How do you cover a protein surface where oily and charged side chains sit side by side? Aromatic rings and methionines favor nonpolar company, while the arginines and carboxylates around them need water or an opposite charge. That is the problem at this mostly helical site on a WYL domain-containing protein from an Acidobacteriota bacterium.

Target sequence: MRSGARACRDSTMREKFRESRRYSVTMRLEPRLAEDFMSWRAAKLIDRADEWITLQAEFEDEEQACFAIMGMSARAEVIEPASLRERVRAGAAAVMARYGAAT

The starting design, a 75-residue minibinder: MSRRERRRRALRRLLRRGQRLVDRLVARGASDDEILAALERFLRRHVPPPREYLIDFYMEEFFDAQDERAARLAA

Predicted complex (target, then binder):
């Protein structure tokens, strides 16, 4: 009885989790990071080049995507959407201002 | 012990801690949305920003572990 309710609940939770990943991002990653990313997470390979691998991946929302991508530093570049690309750029600028305000 | 084996042990320990968190929330009557949010916050505390993409993998691993646990309890 508890197992049946839990199994149903777990299926619903998995579906809710997957549905929450609706914010689509196209980004370029350094090859090693891209290979690691693809080995651990669902992503659509768009293009593979020597310097960059272009992926499409789903995030919860723009804020979560920005957080994740900022954590990759210069090893990632947002291609789409433009609003996220600008948010990452602005976030990086704000960080630089805090560390270089005296210069 | 190899780097790979060390990482696998760390993952198993993390998933067990996640399970205990979820069990406490279930016992308190938390909703599915509350449980998902809490579990994701917990995992984020253990995953550095450069590896944020591991969160989704850990969530899927957690759901798989839940299914296996449920199967054992039903047996």
């Amino acid at each position: 009885m508890r197992s049946g309710a839990r199994a149903c609940r777990d299926s619903t939770m998995r579906e809710k989790f997957r549905e929450s990943r609706r914010y689509s991002v196209t980004m370029r990653l350094e090859p090693r990071l891209a290979e690691d990313f693809m080995s651990w997470r669902a992503a659509k390979l768009i293009d593979r080049a020597d310097e960059w691998i272009t992926l499409q991946a789903e995030f919860e929302d723009e804020e979560q995507a920005c957080f994740a991508i900022m954590g990759m530093s210069a090893r990632a570049e947002v291609i789409e959407p433009a609003s996220l690309r600008e948010r990452v750029r602005a976030g990086a600028a704000a960080v630089m201002a805090r560390y270089g305000a005296a210069t | 012990m190899s780097r790979r084996e060390r990482r696998r042990r760390a993952l198993r320990r993390l998933l067990r801690r996640g399970q205990r968190l979820v069990d406490r929330l279930v016992a308190r009557g938390a909703s599915d949305d509350e449980i998902l949010a809490a579990l994701e916050r917990f995992l984020r505390r253990h995953v550095p920003p450069p590896r944020e993409y591991l969160i989704d993998f850990y969530m899927e691993e957690f759901f798989d572990a839940q299914d296996e646990r449920a199967a054992r309890l039903a047996a």

Every structure here is a computer model, and every effect on binding is predicted from those models rather than measured. Each design mutates the best one so far, the incumbent, and is compared with it.

## Design 1: I35D and Y53K

The binder's I35 rests against target M13. Its Y53 hydrogen-bonds to target D36 and nestles against F37, W40 and M72.

For this binder, the pair is predicted to hinder binding, and no reliable pose emerges. Replacing a ring with a charge in that largely nonpolar pocket seems costly, but either mutation could be responsible.

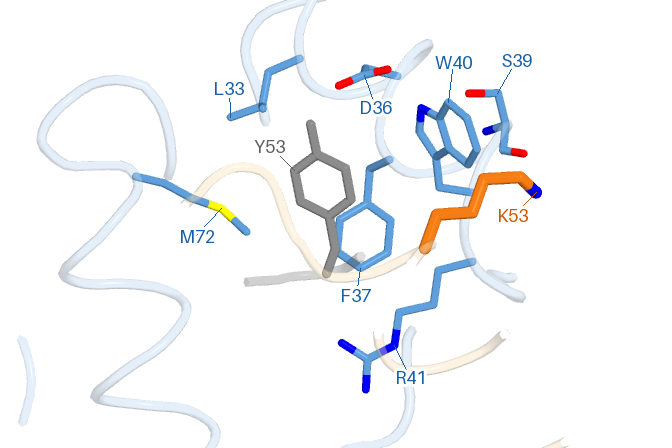
Y53K overlaid on the earlier pose near target D36, F37, W40 and M72, with the old side chain gray, the new one orange and target residues blue. Dashes in these pictures mark polar contacts in a single prediction; the description keeps to bonds found in a majority of the models.

## Design 2: L36E and D56E

Binder L36 lies against target M13 and K16, while D56 touches F17 and forms salt bridges with R21 and R41.

Honestly, the double mutant looks like a step backward in predicted binding. Its placement is uncertain. E36 may put charge where M13 prefers hydrocarbon, or the longer E56 may overshoot the arginines.

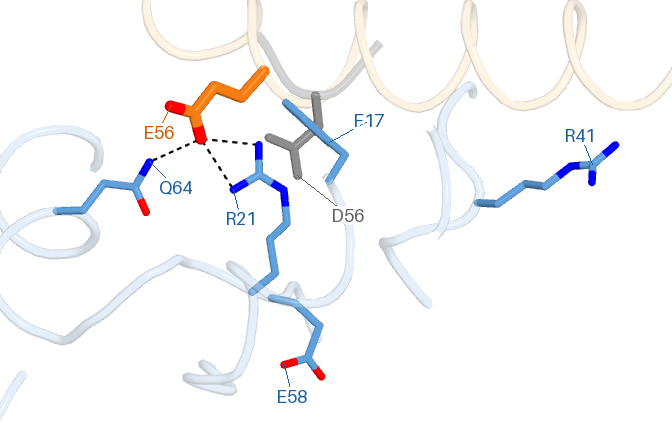
D56E with target F17, R21 and R41.

## Design 3: E40N

Binder E40 pairs with target R21 but also sits near the target's like-charged E60.

Relative to the incumbent, E40N makes a poorer predicted binder, with no dependable pose. A neutral amide removes the repulsion along with the salt bridge, and the bridge probably matters more.

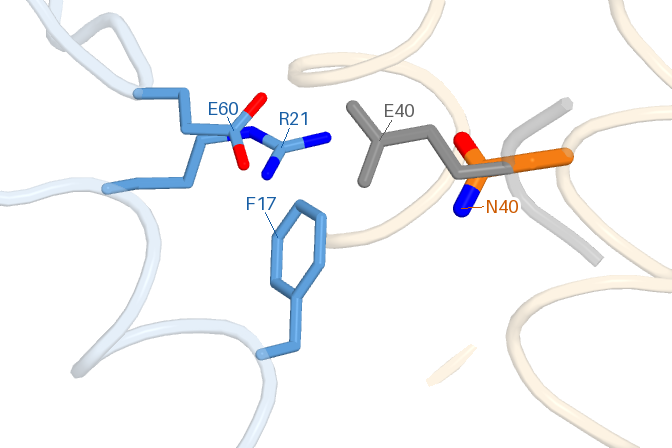
E40N with target F17, R21 and E60.

## Design 4: E52Y and F63L

Binder E52 hydrogen-bonds to target Q64 and leans on F67 and A68. F63 lies across target M13, R14 and F17, with a backbone hydrogen bond to R14.

The predicted effect on binding is a reduction, and the complex is poorly defined. Leucine may cover too little of the patch, though the bulky tyrosine could equally be at fault.

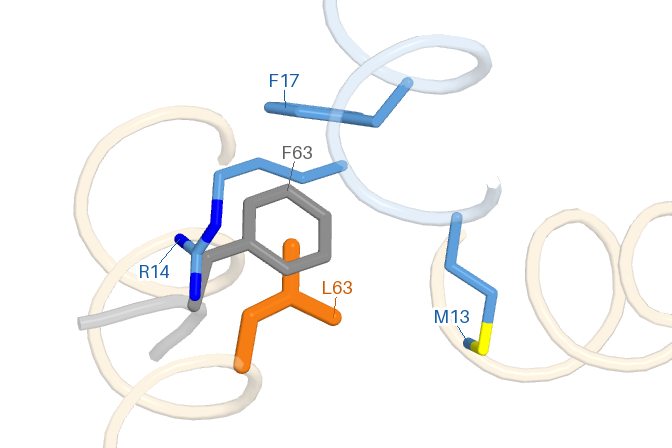
F63L with target M13, R14 and F17.

## Design 5: I55A and F63R

Binder I55 only grazes target R21, whereas F63 covers the M13, R14 and F17 patch.

Together these mutations hinder modelled binding and leave no trustworthy pose. An arginine beside target R14 invites repulsion, but trimming I55 might also loosen the binder.

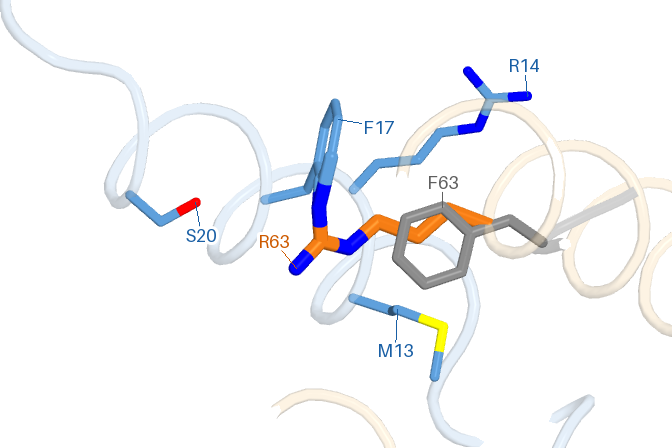
F63R with target M13, R14, F17 and S20.

## Design 6: E40D

This mutation keeps the charge that binder E40 offers target R21, on a side chain one carbon shorter.

The E40D mutant looks like a step backward for predicted binding, without a convincing pose. Asparagine and aspartate are both shorter than glutamate, so reach may explain both results.

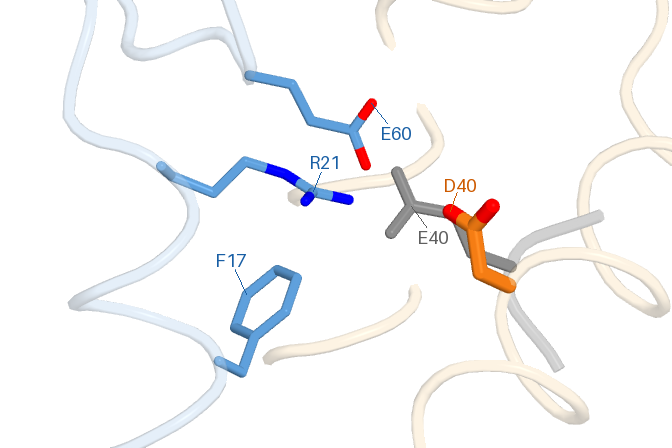
E40D with target F17, R21 and E60.

## Design 7: D32A

Binder D32, on the second helix, touches target R9 and M13 and forms a salt bridge with R9.

Against the incumbent, D32A gives a poorer binder in the prediction, and its docking is unresolved. Alanine presumably sacrifices useful polar contact along this basic stretch of the target.

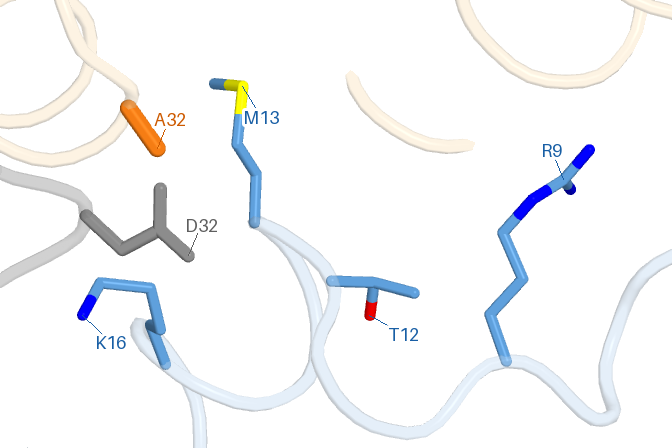
D32A with target R9, T12, M13 and K16.

## Design 8: R44W

Binder R44 sits close to target R21, positive charge near positive charge.

The computed effect of R44W is a reduction in binding, with no settled pose. Removing the repulsion is evidently not enough; perhaps tryptophan is too bulky here.

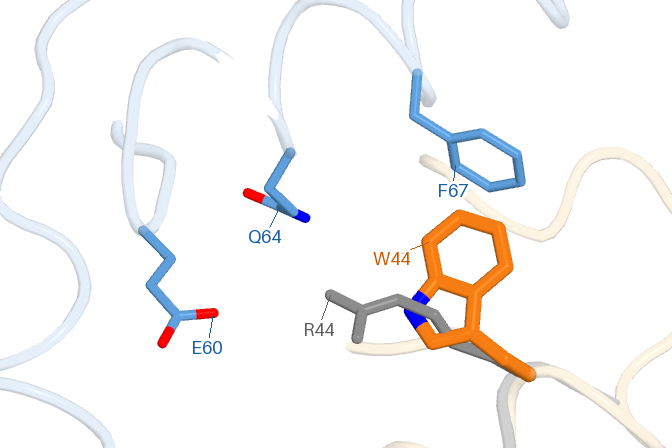
R44W overlaid on the earlier pose, with target E60, Q64 and F67.

## Design 9: F63M

Here the binder's F63, which spans target M13, R14 and F17, changes on its own.

F63M is expected to hinder binding, and the model cannot place the binder with confidence. Methionine is nonpolar too, which suggests that the patch prefers the broad, rigid face of a ring.

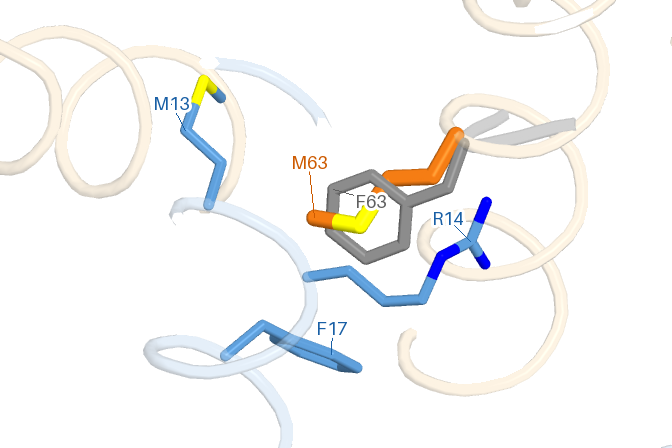
F63M with target M13, R14 and F17.

## Design 10: L54V

Binder L54, on the third helix, rests on target W40.

The L54V mutant looks like an improvement in predicted binding and becomes the incumbent. Valine still touches W40, and binder R7 now joins it there. Binder Y53 gains target A42, and D56 shifts its packing from R41 to R21, while E52 slips off F67 and A68. The smaller side chain may let its neighbors settle around the tryptophan.

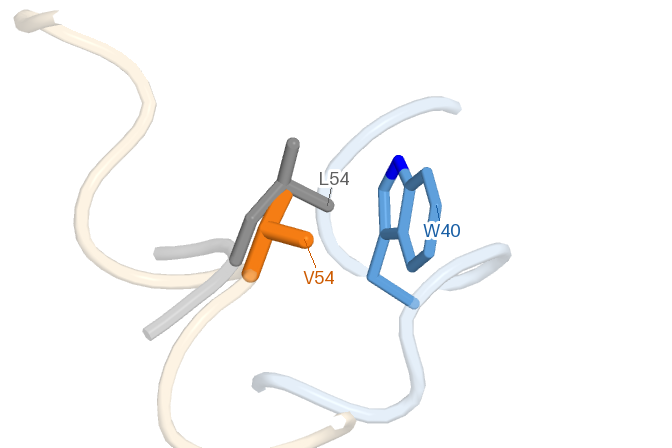
L54V with target W40.

## Design 11: R7I and E60D

Binder R7 lies against target W40, and binder E60 forms salt bridges with target R14 and R18.

Relative to the incumbent, the pair makes a far poorer predicted binder, lacking a credible pose. Both mutations shorten a side chain, so either could leave its partners out of reach.

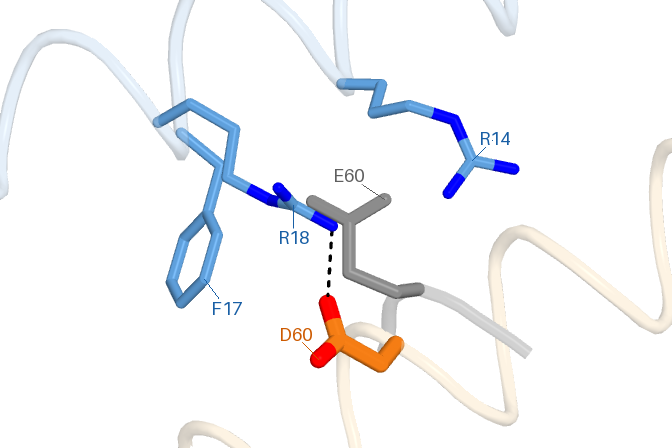
E60D with target R14, F17 and R18.

## Design 12: P50G

Binder P50, in the loop before the third helix, sits against target G71.

The effect on computed binding is a large reduction, and the pose becomes uncertain. Glycine removes proline's ring and frees the backbone, which this version of the binder may tolerate badly.

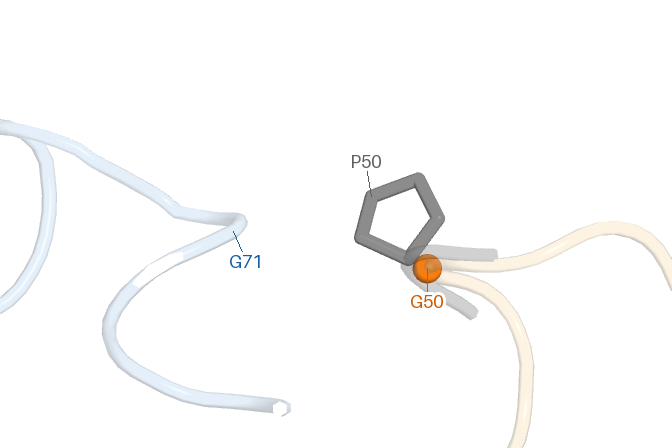
P50G overlaid on the earlier pose, with target G71.

## Design 13: L11A

Binder L11, on the first helix, has no lasting contact with the target.

For this binder, L11A helps predicted binding, and it joins L54V in the incumbent. Alanine makes no steady contact either. Elsewhere, binder Y53 trades target A42 for M72, and D56 packs and pairs with target R41 as binder F57 and E61 let go of it. The effect is presumably indirect, perhaps through how the binder's helices fit together.

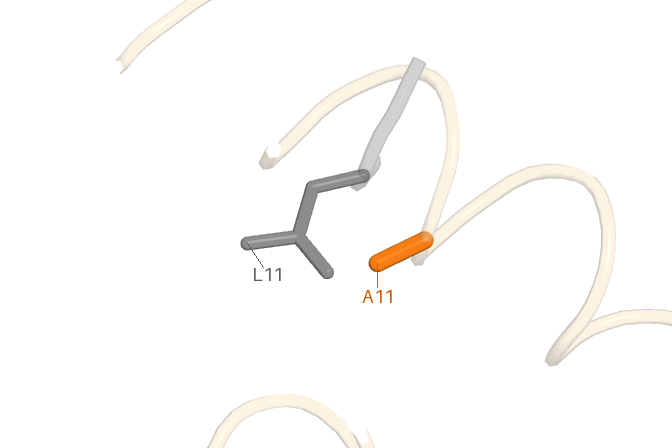
L11A, with no target residue close enough to draw.

## Design 14: F63N and Q66E

Binder F63 still covers target M13, R14 and F17, while Q66 has no consistent partner.

Honestly, this mutant looks like a big step backward in modelled binding, with no reliable pose. A small polar amide is a poor stand-in for the ring, in keeping with F63M, although Q66E may contribute.

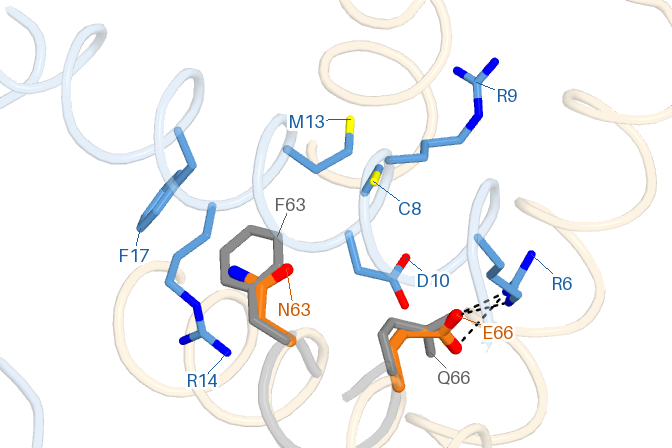
F63N and Q66E with target R9, D10, M13, R14 and F17.

## Design 15: I35K and P50G

Binder I35 touches target M13. In the current incumbent, P50 no longer holds a steady target contact.

The pair makes a better predicted binder, and both mutations are carried forward. K35 keeps the M13 contact, probably through its hydrocarbon stem, and G50 brushes target A68, G71 and M72. Binder Y53 gains target L33, R44 is no longer close to target R21, and D56 leaves F17.

P50G alone did badly earlier, so context seems to matter. Both L11A and I35K have arrived since then, and neither of this design's mutations can claim the gain alone.

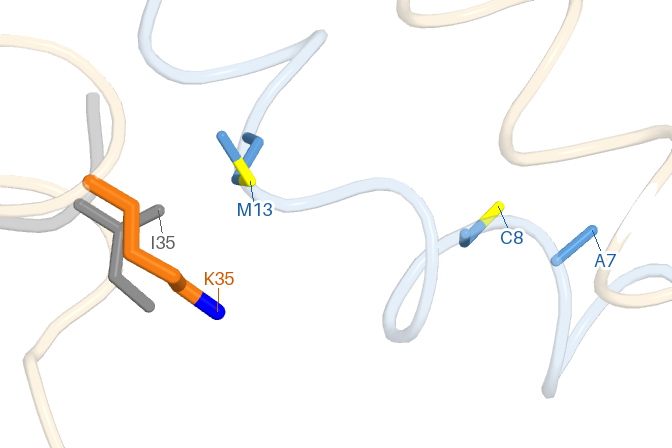
I35K with target A7, C8 and M13.

## Design 16: R44I

Binder R44 now only skims target Q64.

The predicted effect of R44I on binding is neutral, so the incumbent stays. Isoleucine finds no lasting partner, and binder E52 loses target A68. Position 44 appears peripheral here, although tryptophan fared worse in the starting design.

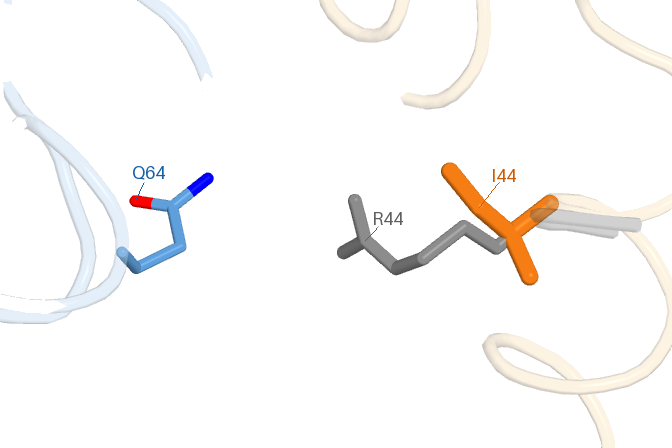
R44I with target Q64.

## What this target wants

The best design overall is design 15, carrying L11A, I35K, P50G and L54V. It is predicted to bind far better than the start, with a confidently modelled interface.

Final sequence: MSRRERRRRAARRLLRRGQRLVDRLVARGASDDEKLAALERFLRRHVPPGREYVIDFYMEEFFDAQDERAARLAA

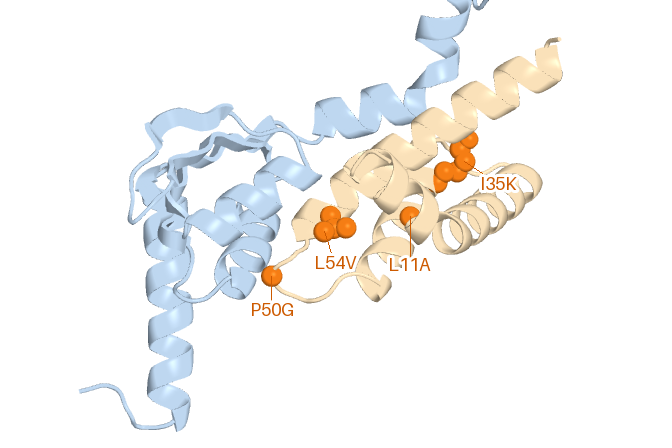
The final complex, with the target pale blue, the binder pale orange and side chains that differ from the start as orange spheres.

The predictions favor an aromatic ring on each of two largely nonpolar patches. Binder F63 covers target M13, R14 and F17, flanked by L36 and M59. Binder Y53 sits among target L33, F37, W40 and M72 and hydrogen-bonds to D36, though it was never mutated alone. Target W40 also takes a compact V54, alongside binder F57 and R7.

Around these patches, the models favor acids that can reach the target's basic residues: binder E40 to R21, D56 to R21 and R41, D33 to K16, E60 to R14 and R18, and D64 and D67 to R14. Binder R51 supplies the reverse pairing with target D36.

The predictions argue against replacing F63, shortening E40, trimming D32 to alanine or putting tryptophan at 44. They favor alanine at 11, away from the interface, and support glycine at 50 only together with K35 and the earlier gains.